# Minibinder mutations against a bacterial DUF3368 protein

Target, a bacterial DUF3368 domain-containing protein (possibly a single domain of it): MALLDASLDTSFWNIAAQIGIAPYLFSFFRVYYCRAVEQEIVTTDPDETSLIYPQAMLFMVLKEDGRLYPAEPEEPLHIFGTGEAHAIALARERSWILLINDVRPLEFARSLGIECVAVPDFCILLYSQGKITYSAVRGYLRRLTMTTSPKLIQQAEQIVEEIASKRGEWK

Starting minibinder, 70 residues: MKRPITPLLRRALRRIVENVKRGLITDEQINVFMIHLKFLMYPKDFQKFVKDFEKKTGIDLSGFPFYRPP

A model of the two together, with the target as the first chain:
């Protein structure tokens, strides 16, 4: 089973890690990151304050393990935040999937022909592939309301319900 | 993809306990930390850490969601 190459944006990592589904990425993707993205995920300071955040801890340990792959774009874009610009450029140049959760940069990346996966899309994938239950995927989508565009969540909810209906897993 | 406790992981385990004792980490964050540690650690090491965490913090983890399959 071949893993798909993916460029990681900070917005995806932080949210997927904060709700606890980031580990599932490694069943589907080879995950690449730019230095700009790493710096946004891991705040360096003398007392290791980043370790109070689950997303920073997971990132640092997986980087030490060689499970996250560094890569840089040849020509970064000059739109949006630095991490997003580098991640989009990398995905475009390498024809990789882009893991990103902010709707405006996601729509821009799609306009460039980039295949994008937001956290709600990843929740659909997990449910459809039997990695999590119907009850779990609904719970995850509900937990995204504070951080994720309602548009992305509502679209994912519709797809989850369609899948559940076909499988007889309502309620 | 399970791994032994490296110096970085050992520091993370220590800091999680310290930060919980300081009131810096919510129950929801504790659960997510445990999900991540369960993913990273050999089962015996994880179980040992869970018991050590309960002893040092006084928090009962038996009802936390990370024990259940998603």
């Amino acid at each position: 089973m071949a893993l798909l190459d993916a460029s990681l944006d900070t917005s995806f990592w932080n949210i997927a890690a904060q709700i606890g589904i980031a580990p599932y990425l490694f069943s589907f993707f080879r995950v690449y990151y730019c230095r700009a993205v790493e710096q946004e995920i891991v705040t360096t300071d003398p007392d290791e304050t980043s370790l109070i955040y689950p997303q920073a801890m997971l990132f640092m340990v997986l980087k030490e393990d060689g499970r996250l792959y560094p890569a840089e774009p040849e020509e970064p874009l000059h739109i949006f935040g630095t991490g997003e610009a580098h991640a989009i450029a990398l995905a475009r140049e390498r024809s990789w999937i882009l893991l990103i959760n902010d709707v405006r940069p996601l729509e821009f990346a799609r306009s460039l022909g980039i295949e994008c996966v937001a956290v709600p899309d990843f929740c659909i994938l997990l449910y459809s592939q039997g990695k999590i239950t119907y009850s779990a995927v609904r719970g995850y989508l509900r937990r995204l309301t504070m951080t994720t565009s309602p548009k992305l969540i509502q679209q994912a909810e519709q797809i989850v319900e369609e899948i559940a209906s076909k499988r007889g897993e309502w309620k | 993809m399970k791994r032994p406790i490296t110096p970085l992981l050992r520091r993370a385990l220590r800091r999680i306990v310290e930060n919980v004792k300081r009131g810096l980490i919510t129950d929801e964050q504790i659960n997510v930390f445990m999900i991540h540690l369960k993913f990273l650690m050999y089962p015996k090491d994880f179980q040992k850490f869970v018991k050590d965490f309960e002893k040092k913090t006084g928090i009962d983890l038996s009802g936390f969601p990370f024990y259940r399959p998603p």

The site was a largely helical, hydrophobic surface that included target P23, P54, M57, L58 and V61, with acidic E64 and D65 at one edge. The binder's second helix lay against it through V32, F33, H36, L37, F39 and L40, while binder R3, T6 and L8 met the acidic edge.

All structures and binding effects here are model predictions, not experimental findings. Each candidate was made from, and compared with, the parent sequence, meaning the best design up to that point.

## F39->V

On a quick pass, F39->V was predicted to hurt binding severely. Binder F39, in the second helix, had rested against target P23, and the mutant could not be placed reliably. Valine probably lacked the reach to replace a ring stacked on proline, and it also favors helices less. The parent sequence was kept.

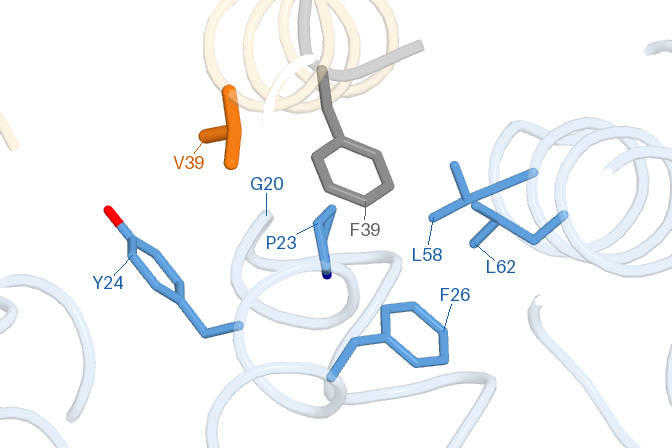
F39->V near target P23, F26, L58 and L62, with the old side chain gray, the new one orange and target residues blue. Dashes in these pictures mark polar contacts in a single prediction; the text counts only contacts that most of the models share.

## R3->K + E28->D

The computed outcome of R3->K + E28->D was a large loss of binding. In the binder's N-terminal loop, lysine preserved the salt bridge to target D65. In the second helix, the shorter aspartate gave up a faint contact with target R143. Binder A12 gained target L51, while binder L37 lost target M57. These small shifts did not explain so large a drop, and neither mutation was retained.

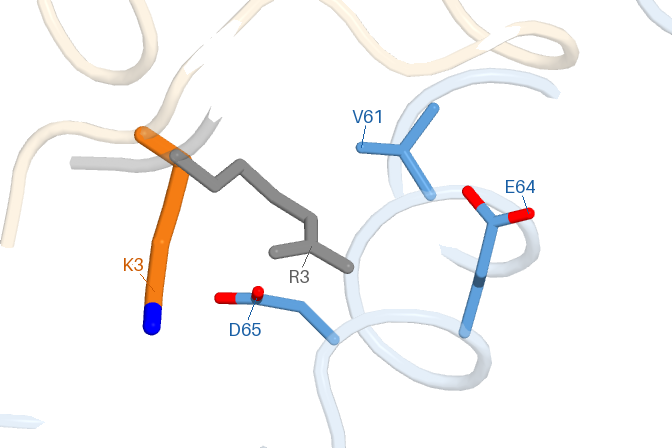
R3->K beside target V61, E64 and D65.

## F39->W

The model suggested that F39->W enhanced recognition of the target. Phenylalanine had reached only target P23, whereas tryptophan also met F26, L58 and L62, the last of which binder L40 no longer touched. Binder P70 picked up target Y24. The larger ring likely covered this hydrophobic patch more fully, consistent with the poor showing of valine. This candidate became the parent sequence.

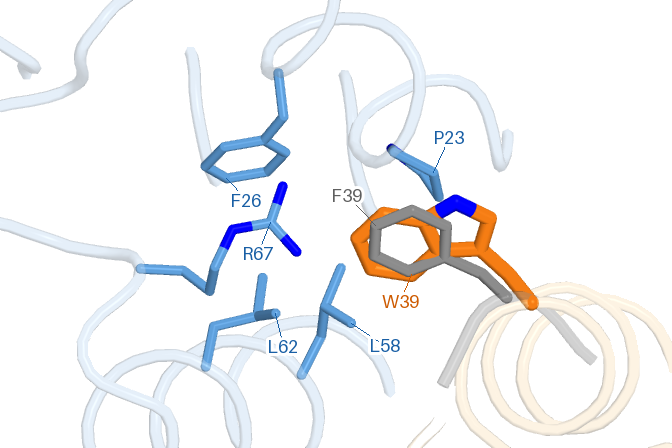
F39->W among target P23, F26, L58, L62 and R67.

## E18->R

With E18->R, the predicted interaction was undermined. Neither side chain at this first-helix position had a lasting target contact, yet binder W39 lost target F26 and binder P70 lost target Y24. Any effect of the charge reversal was presumably indirect. The mutation was dropped.

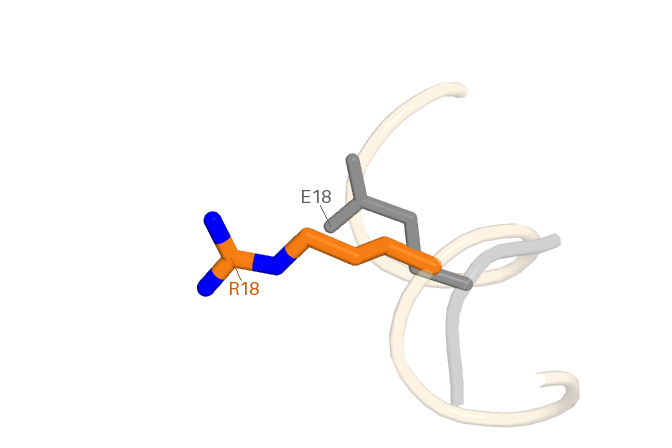
E18->R, with no target residue near enough to draw.

## L37->M

L37->M was a large predicted loss for binding. Binder L37, in the second helix, had lain against target M57, and methionine left the binding mode uncertain. Both are hydrophobic, so leucine's branched shape may have mattered, possibly to the binder's own packing. Leucine stayed.

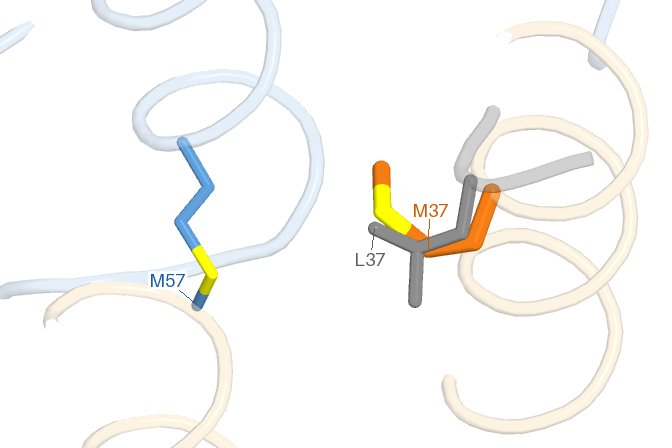
L37->M next to target M57.

## R15->Q + I25->K

At first pass, R15->Q + I25->K seemed to help predicted binding. In the first helix, R15 had touched target E48 and L51 and hydrogen-bonded to the E48 backbone. Glutamine kept L51 and bonded to target T49 instead. In the loop between the helices, I25 had only grazed target I52, whereas lysine lay against it and bonded to its backbone.

Elsewhere, binder L8 gained target L51, and binder P70 formed backbone hydrogen bonds with target T133. Binder L37 lost target M57, and P70 lost target Y24. Both new side chains plausibly suited a rim that mixed hydrophobic and polar groups, but their contributions could not be separated. Both joined W39 in the parent sequence.

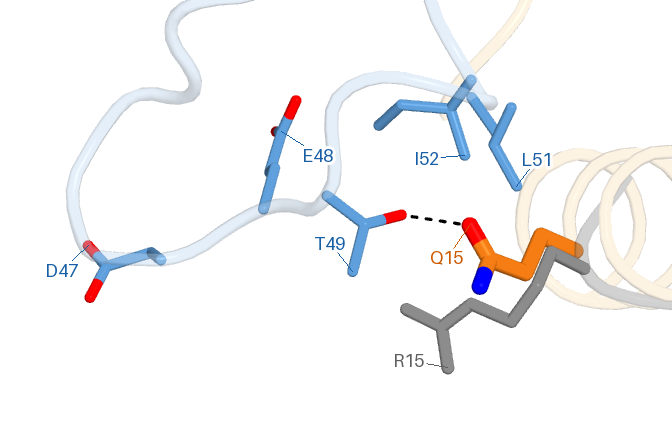
R15->Q near target D47, E48, T49, L51 and I52.

## R11->L + F33->L

The modelled outcome of R11->L + F33->L was a steep loss of binding, with no dependable placement on the target. Binder R11, in the first helix, had touched target L51, while binder F33 had spanned target I52, Y53, P54 and M57. Leucine may have been too small to replace that ring, although the pair left the cause open. Neither was carried forward.

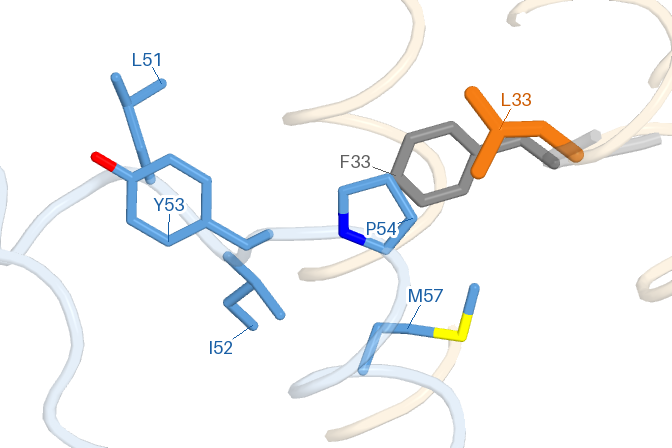
F33->L beside target L51, I52, Y53, P54 and M57.

## Q15->L + L40->E

Predictions suggested that Q15->L + L40->E greatly hindered recognition, and no clear binding mode emerged. Leucine could not reproduce binder Q15's hydrogen bond to target T49. Glutamate put a charge where binder L40 had met hydrophobic target L58 and V61. Either could have been costly, and both were discarded.

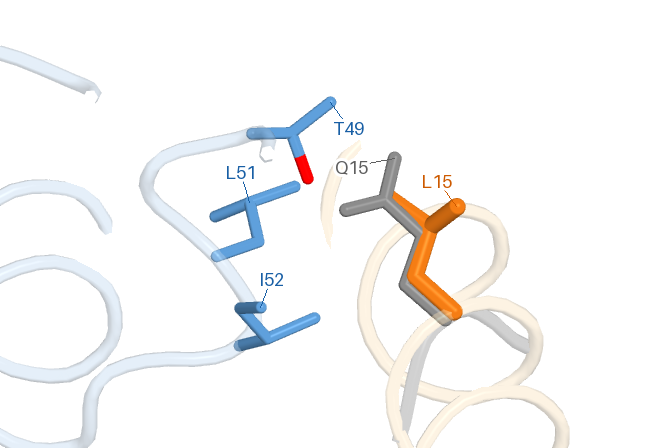
Q15->L, overlaid on the parent's pose, near target T49, L51 and I52.

## N19->D

Due to N19->D, the computed interaction was badly weakened. This first-helix residue still touched target I52, but binder Q15 lost target L51 and binder P70 lost one hydrogen bond to target T133. Since the two side chains are similar in size, negative charge beside a hydrophobic residue was the likely problem. Asparagine was kept.

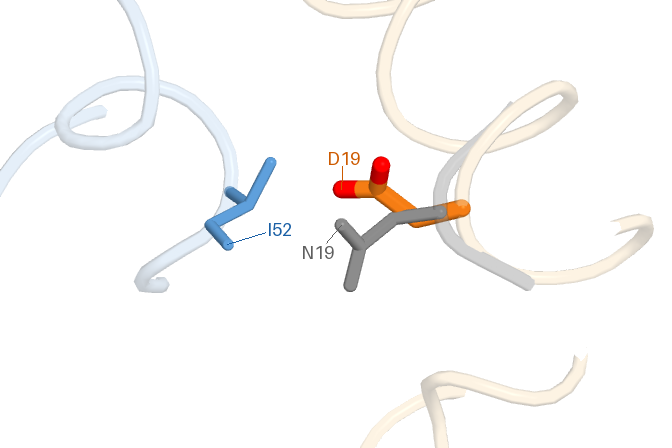
N19->D next to target I52.

## T6->F + L9->V

T6->F + L9->V was a major predicted loss for binding and gave no trustworthy pose. Phenylalanine removed the hydroxyl from binder T6, which had hydrogen-bonded to target E64 just ahead of the first helix. Binder L9 had only brushed target V61, though valine might have disturbed that helix. The effects were not separable, and the parent sequence stood.

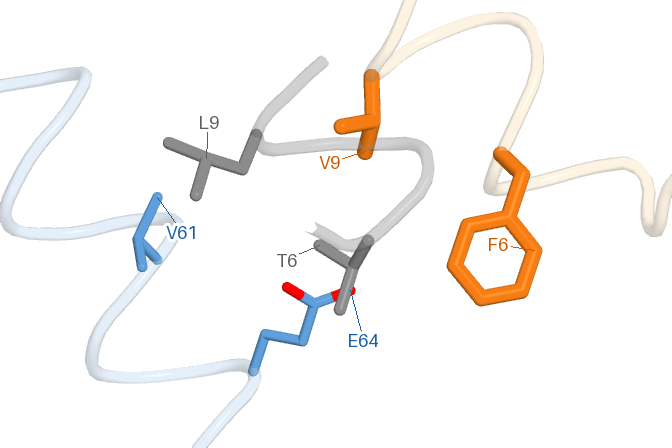
T6->F + L9->V, overlaid on the parent's pose, near target V61 and E64.

## F33->W

A quick look at F33->W suggested weaker predicted binding. Tryptophan kept the contacts with target I52, Y53, P54 and M57, added L51 and hydrogen-bonded to the I52 backbone. Binder P70, however, lost one bond to target T133. The richer local contacts did not explain the decline, though the bulkier ring may have shifted the binder. Phenylalanine remained.

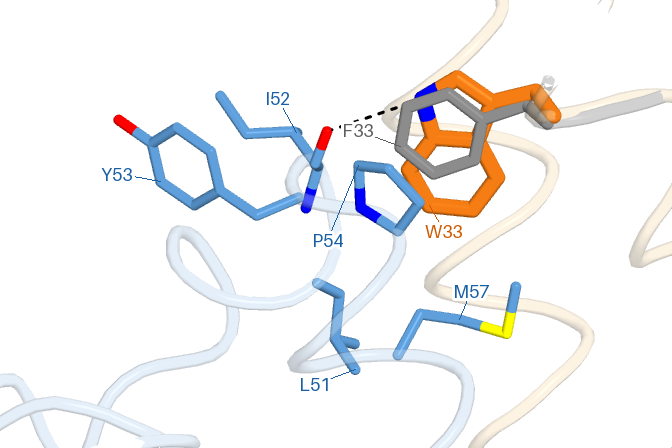
F33->W against target L51, I52, Y53, P54 and M57.

## L8->R + P70->E

The expected outcome of L8->R + P70->E was a large loss of binding, and the complex could not be modelled with confidence. Binder L8 had nestled among target L51, M60, V61 and E64, while the C-terminal P70 had lain on target I132 and bonded to T133. Both mutations brought charge to largely hydrophobic contacts, so either could have been responsible. Neither was kept.

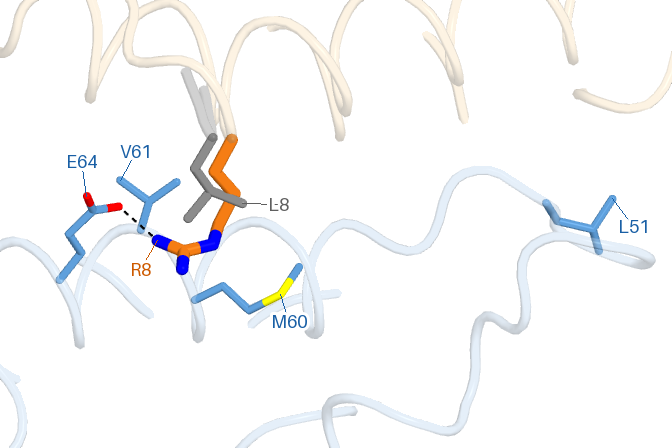
L8->R among target L51, M60, V61 and E64.

## Q15->I + W39->N

The model indicated that Q15->I + W39->N strongly hindered recognition. Isoleucine touched target E48, L51 and I52 but gave up the T49 hydrogen bond. Asparagine kept only target P23, leaving F26, L58 and L62. New contacts from binder H36 to target G20 and binder P70 to target Y24 did not compensate. The earlier mutations at position 39 made the missing ring a likely contributor. The pair was dropped.

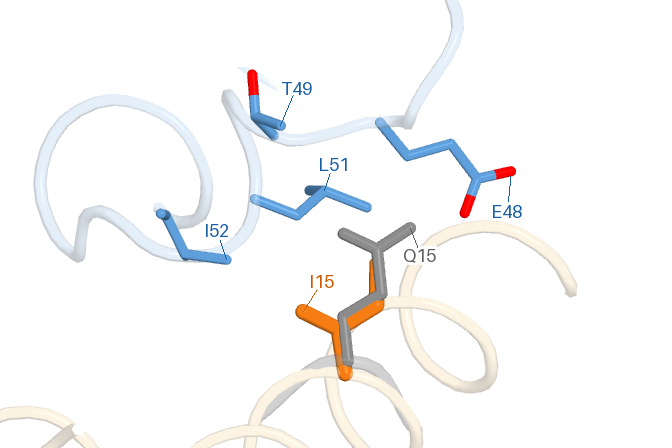
Q15->I near target E48, T49, L51 and I52.

## R11->W

With R11->W, the predicted interaction stayed about as strong. Tryptophan left target L51 and only skimmed I52 and M60. Binder L8, A12 and Q15 also lost L51, but A12 gained target M57, Q15 gained target I52 and binder N19 bonded to the target S50 backbone. These exchanges apparently balanced out, and the parent sequence was unchanged. This tolerance made F33->L the likelier cause of the earlier paired loss, although R11->L was never tested alone.

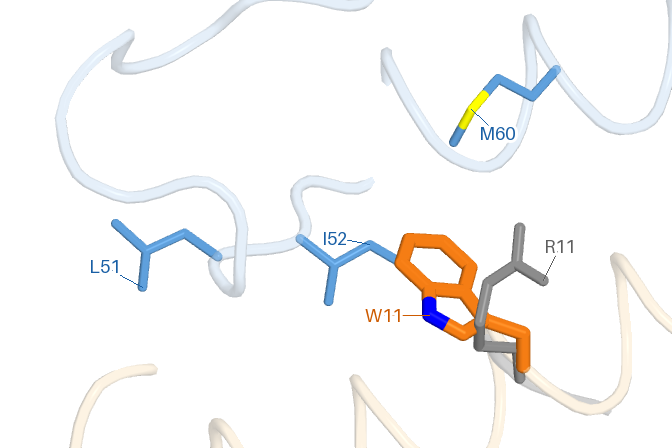
R11->W near target L51, I52 and M60.

## R11->K + N19->T

R11->K + N19->T was roughly binding-neutral in the model. Lysine kept target L51 and added a salt bridge to target E48. Threonine stayed against target I52, and binder H36 gained target G20. The tolerance of uncharged threonine fitted the charge explanation for N19->D, though lysine could have masked a cost. The pair was not adopted.

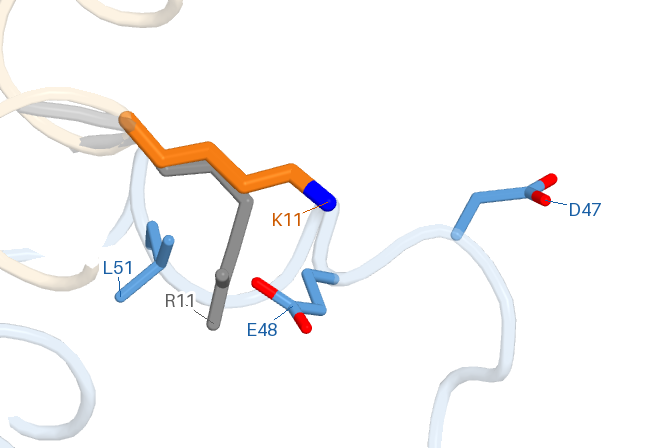
R11->K near target D47, E48 and L51.

## Final design

The best design carried R15->Q + I25->K + F39->W. It had a confidently modelled interface and was predicted to bind far better than the starting design.

Final sequence: MKRPITPLLRRALRQIVENVKRGLKTDEQINVFMIHLKWLMYPKDFQKFVKDFEKKTGIDLSGFPFYRPP

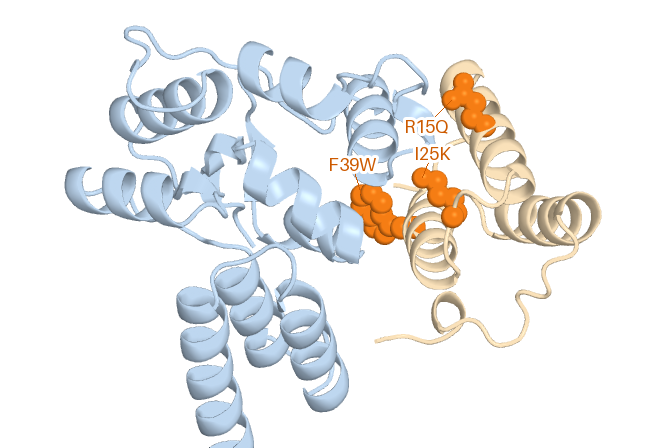
The final complex, with the target pale blue, the binder pale orange and the mutated side chains as orange spheres.

## What the target wants from a binder

The predictions favored a hydrophobic second helix with well-matched side chains. Binder position 39 did best with tryptophan across target P23, F26, L58 and L62. Position 33 preferred phenylalanine on target I52 to M57, and position 37 preferred leucine to methionine. Binder V32 and H36 also lined this face but were never varied. Paired mutations supported, less directly, keeping binder L8, L40 and P70 nonpolar.

At the rim, the predictions favored binder Q15 and K25 together, hydrogen-bonding to target T49 and the I52 backbone. The best design also kept binder T6 bonded to target E64, with salt bridges from binder R3 to target D65 and binder E28 to target R143. Position 11 tolerated some variety.

The changes to avoid, by these predictions, were small side chains at 39, negative charge at 19, arginine at 18, extra bulk at 33 and probably charge on the hydrophobic contacts.